# Tuning an antibody against the CHRD domain of Sog

Our target is the CHRD domain of the Drosophila melanogaster dorsal-ventral patterning protein Sog: IFQTLLAPHSAESSTKSSGLAWVYLNTDGSLAYNIETEHVNTRDRPNISLIEEQGKRKAKLEDLTPSFNFNQAIGSVEKLGPKVLESLYAGELGVNVATEHETSLIRGRLVPRPV

We start from this antibody Fv, its heavy (HC) and light (LC) chains each numbered sequentially: VH: QVQLVQSGAEVKKPGASVKVSCKASGYTLTSYNIHWVRQAPGQGLEWMGYIRPSSGETKYNEKFRGKATMTSDTSASTAYMELSSLRSDDTAVYYCARREKEGDAWGYWGQGTTVTVSS VL: DIVMTQSPSTLSASVGDRVTITCKASQDVDDLLAWYQQKPGKAPKLLISDGDTLDSGVPSRFSGSGSGTEFTLTISSLQPDDFATYFCQQLKSTPITFGQGTKLEIK

Folding the sequences together gives this model.
């Protein structure tokens, strides 16, 4: 299982917004996720995504926004290739919450947690 | 084309107040925070705070809390900063700034407003 | 507060020289560091974002490097237009803070 807090990335972001994300690998190679947010206004059209972050390069891997309802996104992502799974274990995958005004309102990098 | 155009130079006496304007064009004011920066003569840059025009939310550097009041008028596409109880050490150039579309660094600056507080 | 300390405070150089300005943060700022150029009577102009990303329209002789607490701005071959004051800025946390500046003067 992988987990992260979602927090403001920089001085520009709102200090009230926060969240918590859990991710785990299913036996079929898909990723199940549960992302909870606090103080993320739906009127700002939040966009939630799974991202790959290697140094300064960020790449959107999956758009999780369709599963977002009120303050929570729950679902699964299709079977990921071996390279993406390698990035997950390397701490190079994360969750990002954007709005129409901010490219990163809150975010965090997924780290392994013993279950 | 994004521009921030500030109001003109002001000369004030100690104890007065001044309201500096920052008119935004080339984008919708509510899409980005407006930051305010002070630069005293021959000195570096000091961040004073920002306003989020979409909500009116402000964040102040504690050094300027009670001295500066930041507001905005969405219909005029203008942000404002008011300085109260002016003292001679409030003499400075005041800038407004906005971050770039991509990232947090500030690619857009107003031309600066010189406020002189004469003793 | 995160204190940003630049060195040197003043730098004398000639056209064609390679110069390096350093900026040290008192706390880890990730890569959330910008570099600005300021000429007398003008607003600062953004040069480098995120520690190493050249802003659009900035000449390629400018480069940035570093992360965490130590950053450098390098001008590979000075031009007459480059004599100015340079500031670093951390964008990690409030209050947002700047380095004290480095004045780059003609020798």
């Amino acid at each position: 299982i992988f987990q992260t807090l979602l927090a403001p990335h920089s001085a520009e972001s709102s200090t009230k917004s926060s969240g918590l994300a859990w991710v785990y690998l299913n036996t079929d190679g898909s990723l199940a996720y549960n992302i909870e947010t606090e103080h993320v206004n739906t009127r700002d059209r939040p966009n939630i995504s799974l991202i790959e972050e290697q140094g300064k390069r960020k790449a959107k891997l999956e758009d999780l926004t369709p599963s977002f309802n009120f303050n929570q996104a729950i679902g699964s992502v299709e079977k990921l290739g071996p390279k993406v799974l390698e990035s997950l274990y390397a701490g190079e995958l994360g969750v990002n919450v954007a709005t129409e005004h901010e490219t990163s309102l809150i975010r965090g990098r997924l780290v392994p947690r013993p279950v | 084309q994004v521009q921030l155009v500030q109001s003109g130079a002001e000369v004030k006496k100690p104890g007065a107040s001044v309201k500096v304007s920052c008119k935004a064009s080339g984008y919708t004011l509510t899409s980005y925070n407006i930051h305010w920066v002070r630069q005293a003569p021959g000195q570096g840059l000091e961040w004073m705070g920002y306003i989020r025009p979409s909500s009116g939310e402000t964040k102040y550097n504690e050094k300027f809390r009670g001295k500066a009041t930041m507001t905005s008028d969405t219909s005029a596409s203008t942000a404002y900063m008011e300085l109260s109880s002016l003292r001679s050490d409030d003499t400075a150039v005041y800038y407004c700034a906005r971050r770039e579309k991509e990232g947090d660094a500030w690619g857009y600056w107003g031309q600066g407003t010189t406020v002189t507080v004469s003793s | 507060d995160i204190v940003m300390t630049q060195s040197p405070s003043t730098l004398s150089a000639s056209v064609g020289d390679r110069v390096t300005i350093t900026c040290k943060a008192s706390q880890d700022v990730d890569d959330l560091l910008a570099w600005y150029q300021q000429k007398p009577g003008k607003a600062p102009k953004l040069l480098i974002s995120d520690g190493d990303t050249l802003d659009s329209g900035v000449p390629s002789r400018f480069s940035g490097s570093g992360s965490g607490t130590e950053f450098t701005l390098t001008i590979s071959s000075l031009q007459p237009d480059d004599f100015a004051t340079y500031f670093c800025q951390q964008l990690k946390s409030t209050p947002i803070t700047f380095g004290q500046g480095t004045k780059l003067e003609i020798k």

Every structure here is predicted, and every binding outcome is computed from those structures rather than measured.

## HC Asn33Tyr and Ser54Asn

With HC Asn33Tyr and Ser54Asn in place, our candidate is predicted to outbind the starting design. HC Asn33 contacts only target Glu12. The larger tyrosine lies against target Glu12 and Glu102, hydrogen bonding to Glu102 and the Ser13 backbone. HC Asn54 reaches target Asp44 and His101, where serine has no steady partner. Either replacement could explain the gain, and together they become our baseline.

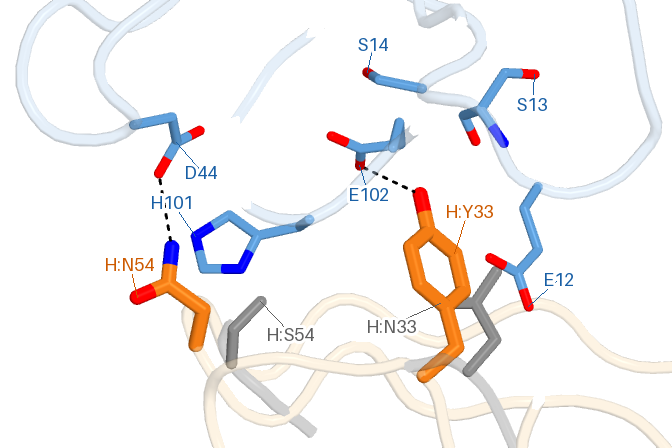
HC Asn33Tyr and Ser54Asn, old side chains gray and new ones orange, with target Glu12, Asp44, His101 and Glu102 in blue. Only one of the repeated predictions is pictured each time, with dashes for its possible hydrogen bonds; the text follows the consensus of the predictions, so the two can differ.

## HC Tyr33Asn and Asn54Ser, LC Leu32Gln

Swap in these three replacements and predicted binding ends up far weaker, with no reliable placement on the target. We have undone the previous changes and put a polar glutamine where LC Leu32 rests against target His9 and Ser10. Losing that packing may compound the damage. The baseline stays.

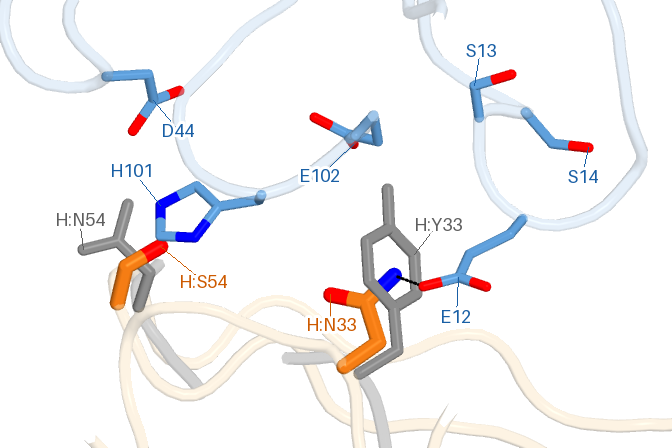
HC Tyr33Asn and Asn54Ser with target Glu12, Asp44, His101 and Glu102.

## HC Tyr33Asn and Trp106Ile, LC Asp31Glu and Lys92Tyr

This variant is predicted to bind far less tightly than the baseline, and we drop it. It gives up the HC Tyr33 ring and alters LC Asp31, which pairs with target Lys58. Without a trustworthy model of the complex, we cannot apportion the loss.

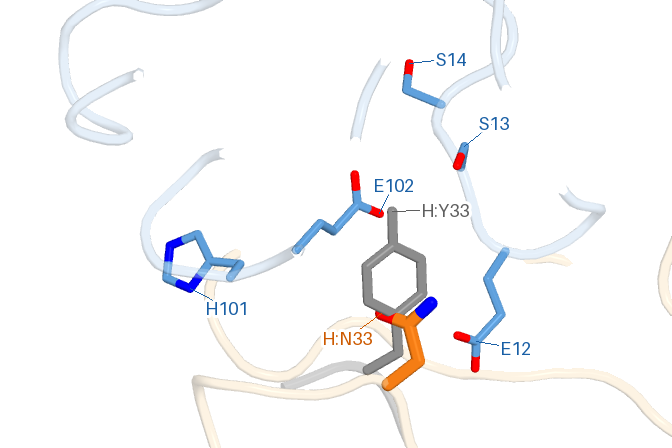
HC Tyr33Asn with target Glu12, Ser13 and Glu102.

## HC Tyr33Ile and Gly103Ser

With HC Tyr33Ile and Gly103Ser in place, the binder is expected to underperform the baseline. Isoleucine still touches target Glu12, but lacks the reach and hydroxyl that engage Glu102 and Ser13. HC position 103 makes no lasting contact either way, so the missing tyrosine is the likelier cause. Neither is kept.

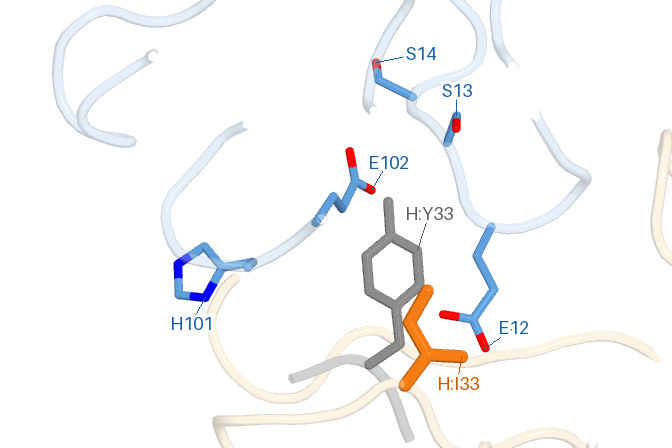
HC Tyr33Ile with target Glu12, Ser13 and Glu102.

## HC Tyr33Ile, LC Lys92Arg and Ser93Ala

Swap in this trio and we get a weaker predicted binder. LC Arg92 adds hydrogen bonds to the backbone of target Pro8 and His9, while LC position 93 only grazes target Ala11, before and after. HC Ile33 again loses target Glu102, which may outweigh any benefit. The baseline holds.

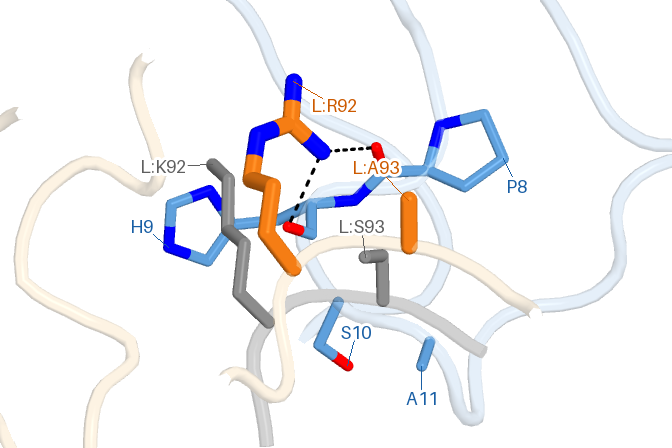
LC Lys92Arg and Ser93Ala with target Pro8, His9 and Ala11.

## HC Tyr33Ile and Asp104Tyr, LC Ser93Ala and Thr94Ala

This candidate's modelled binding is much weaker than the baseline's, so we leave it behind. Besides losing HC Tyr33, it puts a bulky ring where HC Asp104 hydrogen bonds to target Thr103. Crowding is plausible, but no dependable structure emerges to show it.

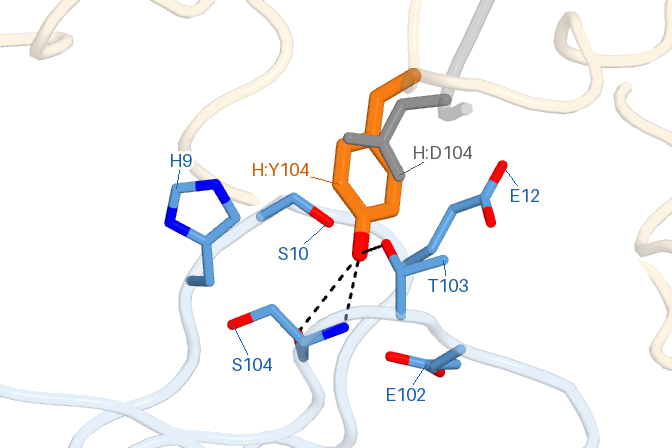
HC Asp104Tyr with target Ser10, Glu12 and Thr103.

## HC Tyr33Ile and Asn54Arg, LC Thr94Ala

With these replacements in place, the binder is predicted to fall short of the baseline. HC Arg54 keeps hold of target His101 and forms salt bridges with Asp44 and Glu100, a sensible charge match. But HC Ile33 retains only target Glu12, and LC Ala94 loses most of threonine's contact with target Ala11. The new bridges apparently cannot compensate, and nothing carries forward.

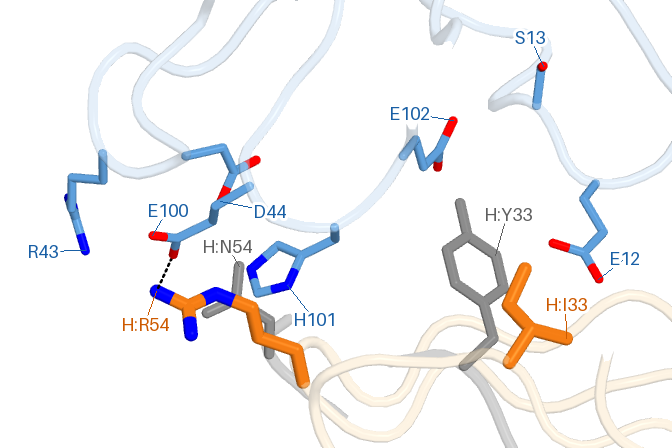
HC Asn54Arg and Tyr33Ile with target Glu12, Asp44, Glu100 and His101.

## HC Lys59Arg, Glu102Asp and Asp104Glu, LC Thr94Ala

Swap in these four and predicted binding ends up slightly stronger. One carbon longer than aspartate, HC Glu104 keeps the hydrogen bond to target Thr103 and also reaches Ser10, though it approaches the like-charged Glu12. HC Arg59 and LC Ala94 only brush the target, and HC Asp102 has no steady partner. The extra reach may help, but it is not tested alone. All four join the baseline.

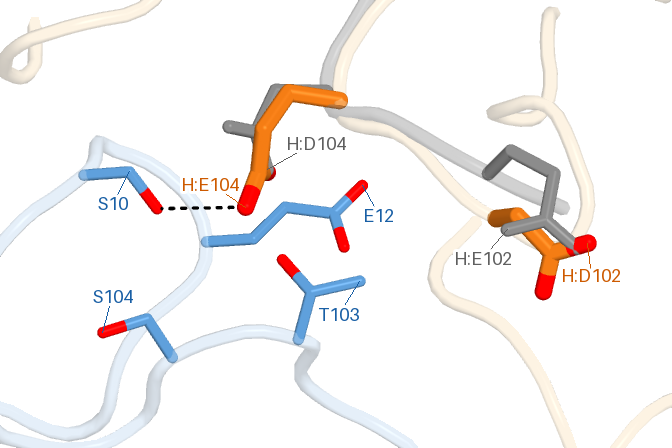
HC Asp104Glu and Glu102Asp with target Ser10, Glu12 and Thr103.

## HC Ser55Asn, LC Thr53Ile

This variant is predicted to bind about as tightly as the baseline. LC Ile53 gains packing against target Arg57, while HC position 55 stays unengaged. Other contacts come and go, with HC Asn54 losing its bond to target Asp44, so the effects may cancel. We retain the baseline.

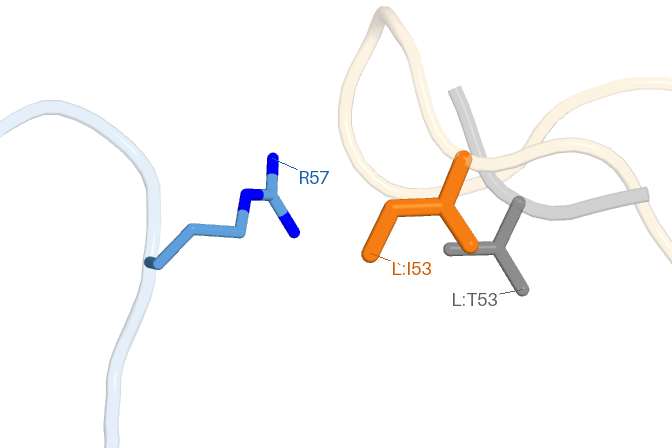
LC Thr53Ile with target Arg57.

## LC Lys92Arg

With LC Lys92Arg in place, the binder is predicted to outbind the baseline. Both residues bond to the backbone of target His9 and Ala11, but arginine also packs against His9, and LC Asp30 now engages that histidine too. Arginine's flat guanidinium group probably offers a better packing surface. This replacement, earlier part of a weaker predicted binder, earns the credit alone and is kept.

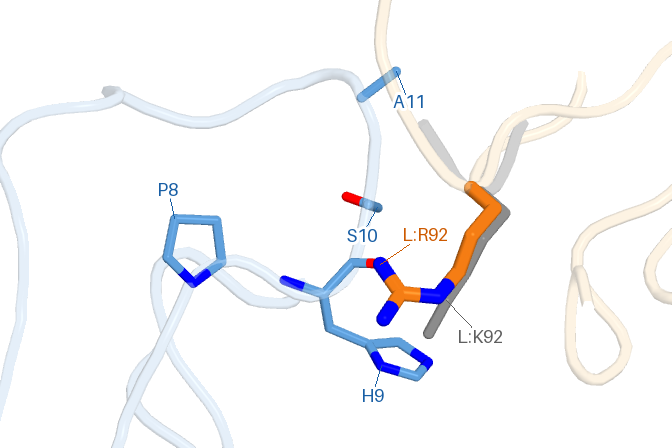
LC Lys92Arg with target Pro8, His9 and Ala11.

## HC Tyr33Ile, Arg59Lys and Glu104Pro

Swap in this set and we have a far weaker predicted binder. HC Ile33 lets go of target Glu102, and HC Pro104 cannot supply glutamate's hydrogen bonds to target Ser10 and Thr103. HC Lys59 picks up target Ser14, seemingly too little in return. The baseline stands.

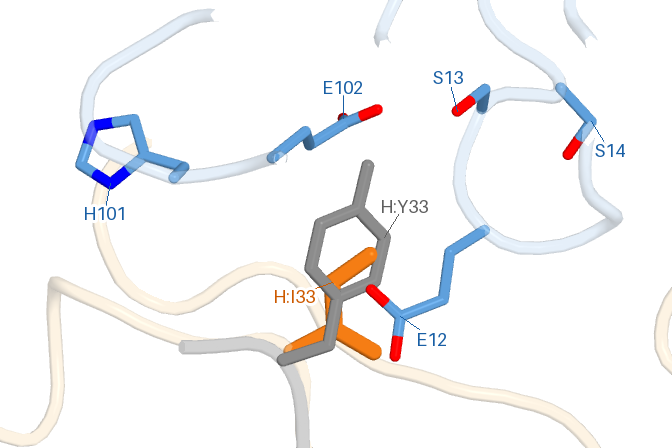
HC Tyr33Ile with target Glu12, Ser14 and Glu102.

## HC Ser31Thr, Asn54Lys and Ser55Asn

This candidate is computed to bind more tightly, and becomes the baseline. The backbone of HC Thr31 now hydrogen bonds to target His101. HC Lys54 still lies against that histidine but loses asparagine's hydrogen bonds, and HC Asn55 makes no steady contact. Lysine's charge may suit the acidic neighbourhood, although no salt bridge appears, so the contacts only partly explain the gain.

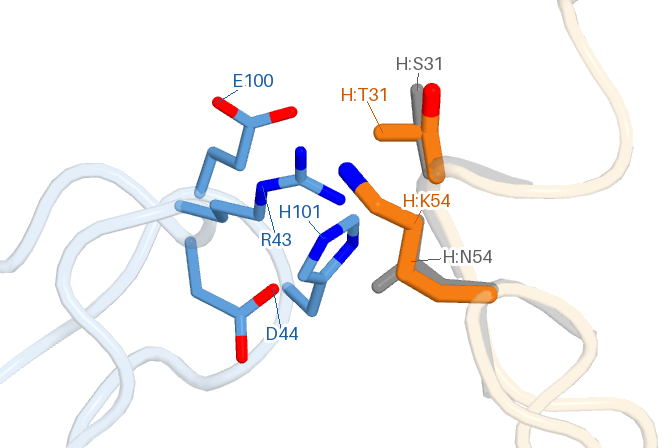
HC Asn54Lys and Ser31Thr with target Asp44, Glu100 and His101.

## HC Tyr33Ile

With only HC Tyr33Ile in place, predicted binding falls far below the baseline. Contact with target Glu102 disappears, the antibody shifts, and HC Thr30 and Thr31 lose their backbone bonds to target His101. We can infer that tyrosine steadies the interface by spanning two target loops, and it stays.

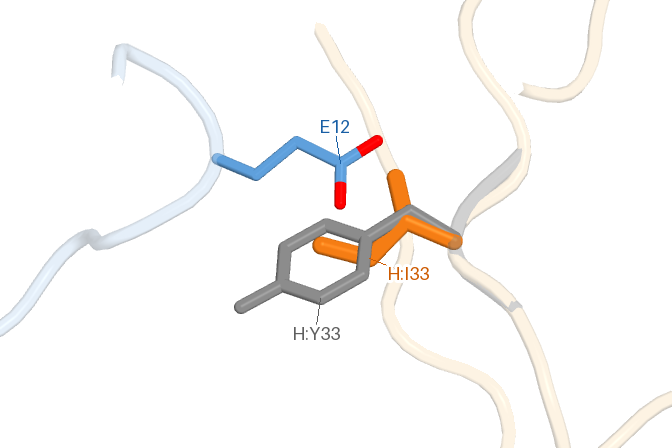
HC Tyr33Ile with target Glu12, the old binder overlaid on the new pose.

## HC Tyr50Lys and Arg52Leu, LC Leu91Ile

Swap in these three and expected binding is much weaker, with no convincing arrangement of the complex. In the baseline, HC Tyr50 bonds to the target Ser13 backbone, and HC Arg52 pairs with target Asp44 and Glu102. Leucine cannot replace that charge, though any of the replacements may contribute. We keep none.

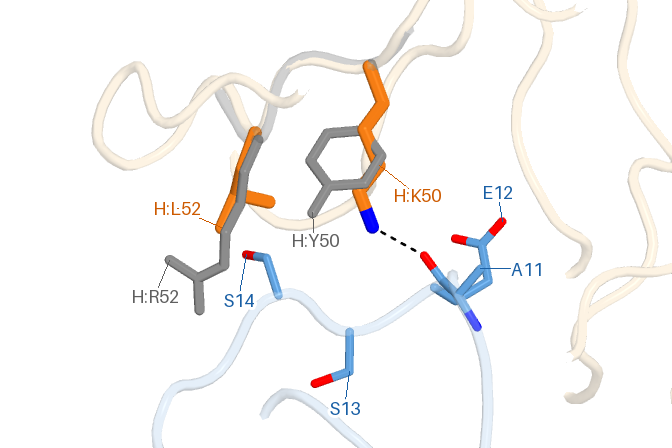
HC Tyr50Lys and Arg52Leu with target Glu12, Ser13 and Ser14, the old binder overlaid on the new pose.

## HC Arg52Val

The HC Arg52Val variant is predicted to bind far less tightly than the baseline, and is set aside. Its placement is uncertain, but short, neutral valine cannot reproduce arginine's salt bridges to target Asp44 and Glu102, and probably loses the packing against His101 too.

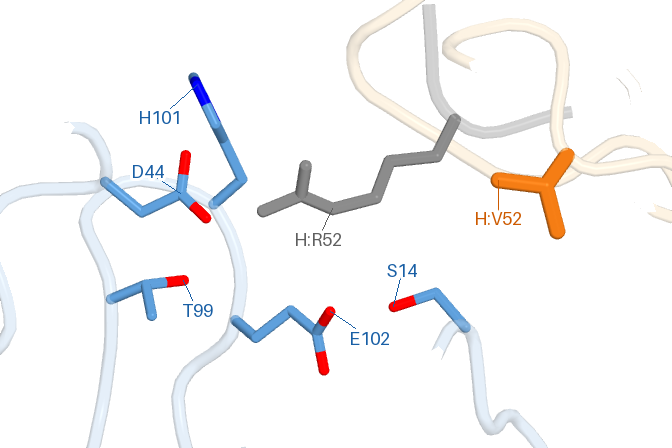
HC Arg52Val with target Asp44, His101 and Glu102.

## What the predictions favor

Our best design is the baseline formed by adding HC Ser31Thr, Asn54Lys and Ser55Asn: VH: QVQLVQSGAEVKKPGASVKVSCKASGYTLTTYYIHWVRQAPGQGLEWMGYIRPKNGETRYNEKFRGKATMTSDTSASTAYMELSSLRSDDTAVYYCARREKDGEAWGYWGQGTTVTVSS VL: DIVMTQSPSTLSASVGDRVTITCKASQDVDDLLAWYQQKPGKAPKLLISDGDTLDSGVPSRFSGSGSGTEFTLTISSLQPDDFATYFCQQLRSAPITFGQGTKLEIK

It also carries HC Asn33Tyr, Lys59Arg, Glu102Asp and Asp104Glu, plus LC Lys92Arg and Thr94Ala. Its predicted binding is far better than the start's, with moderate confidence in the interface.

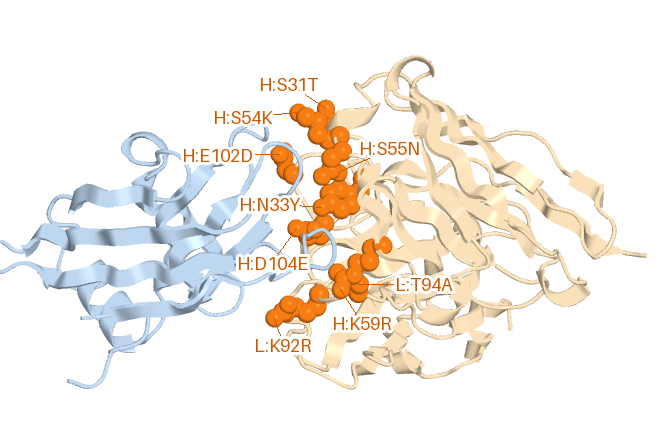
The final complex, target pale blue and binder pale orange, with side chains that differ from the start as orange spheres.

The predictions favor a binder that grips the target loops around Glu12 and His101 together. Single replacements give the clearest support for tyrosine at HC 33 spanning those loops, arginine at HC 52 meeting target Asp44 and Glu102, and arginine at LC 92 against target His9. HC His35 and Arg99, never varied, supply polar and positive partners for target Glu12. Threonine at HC 31, lysine at HC 54 and glutamate at HC 104 are favored only as parts of combinations.

Above all, the predictions argue against shrinking HC Tyr33 to isoleucine or asparagine, and against trading HC Arg52 for a hydrophobic side chain.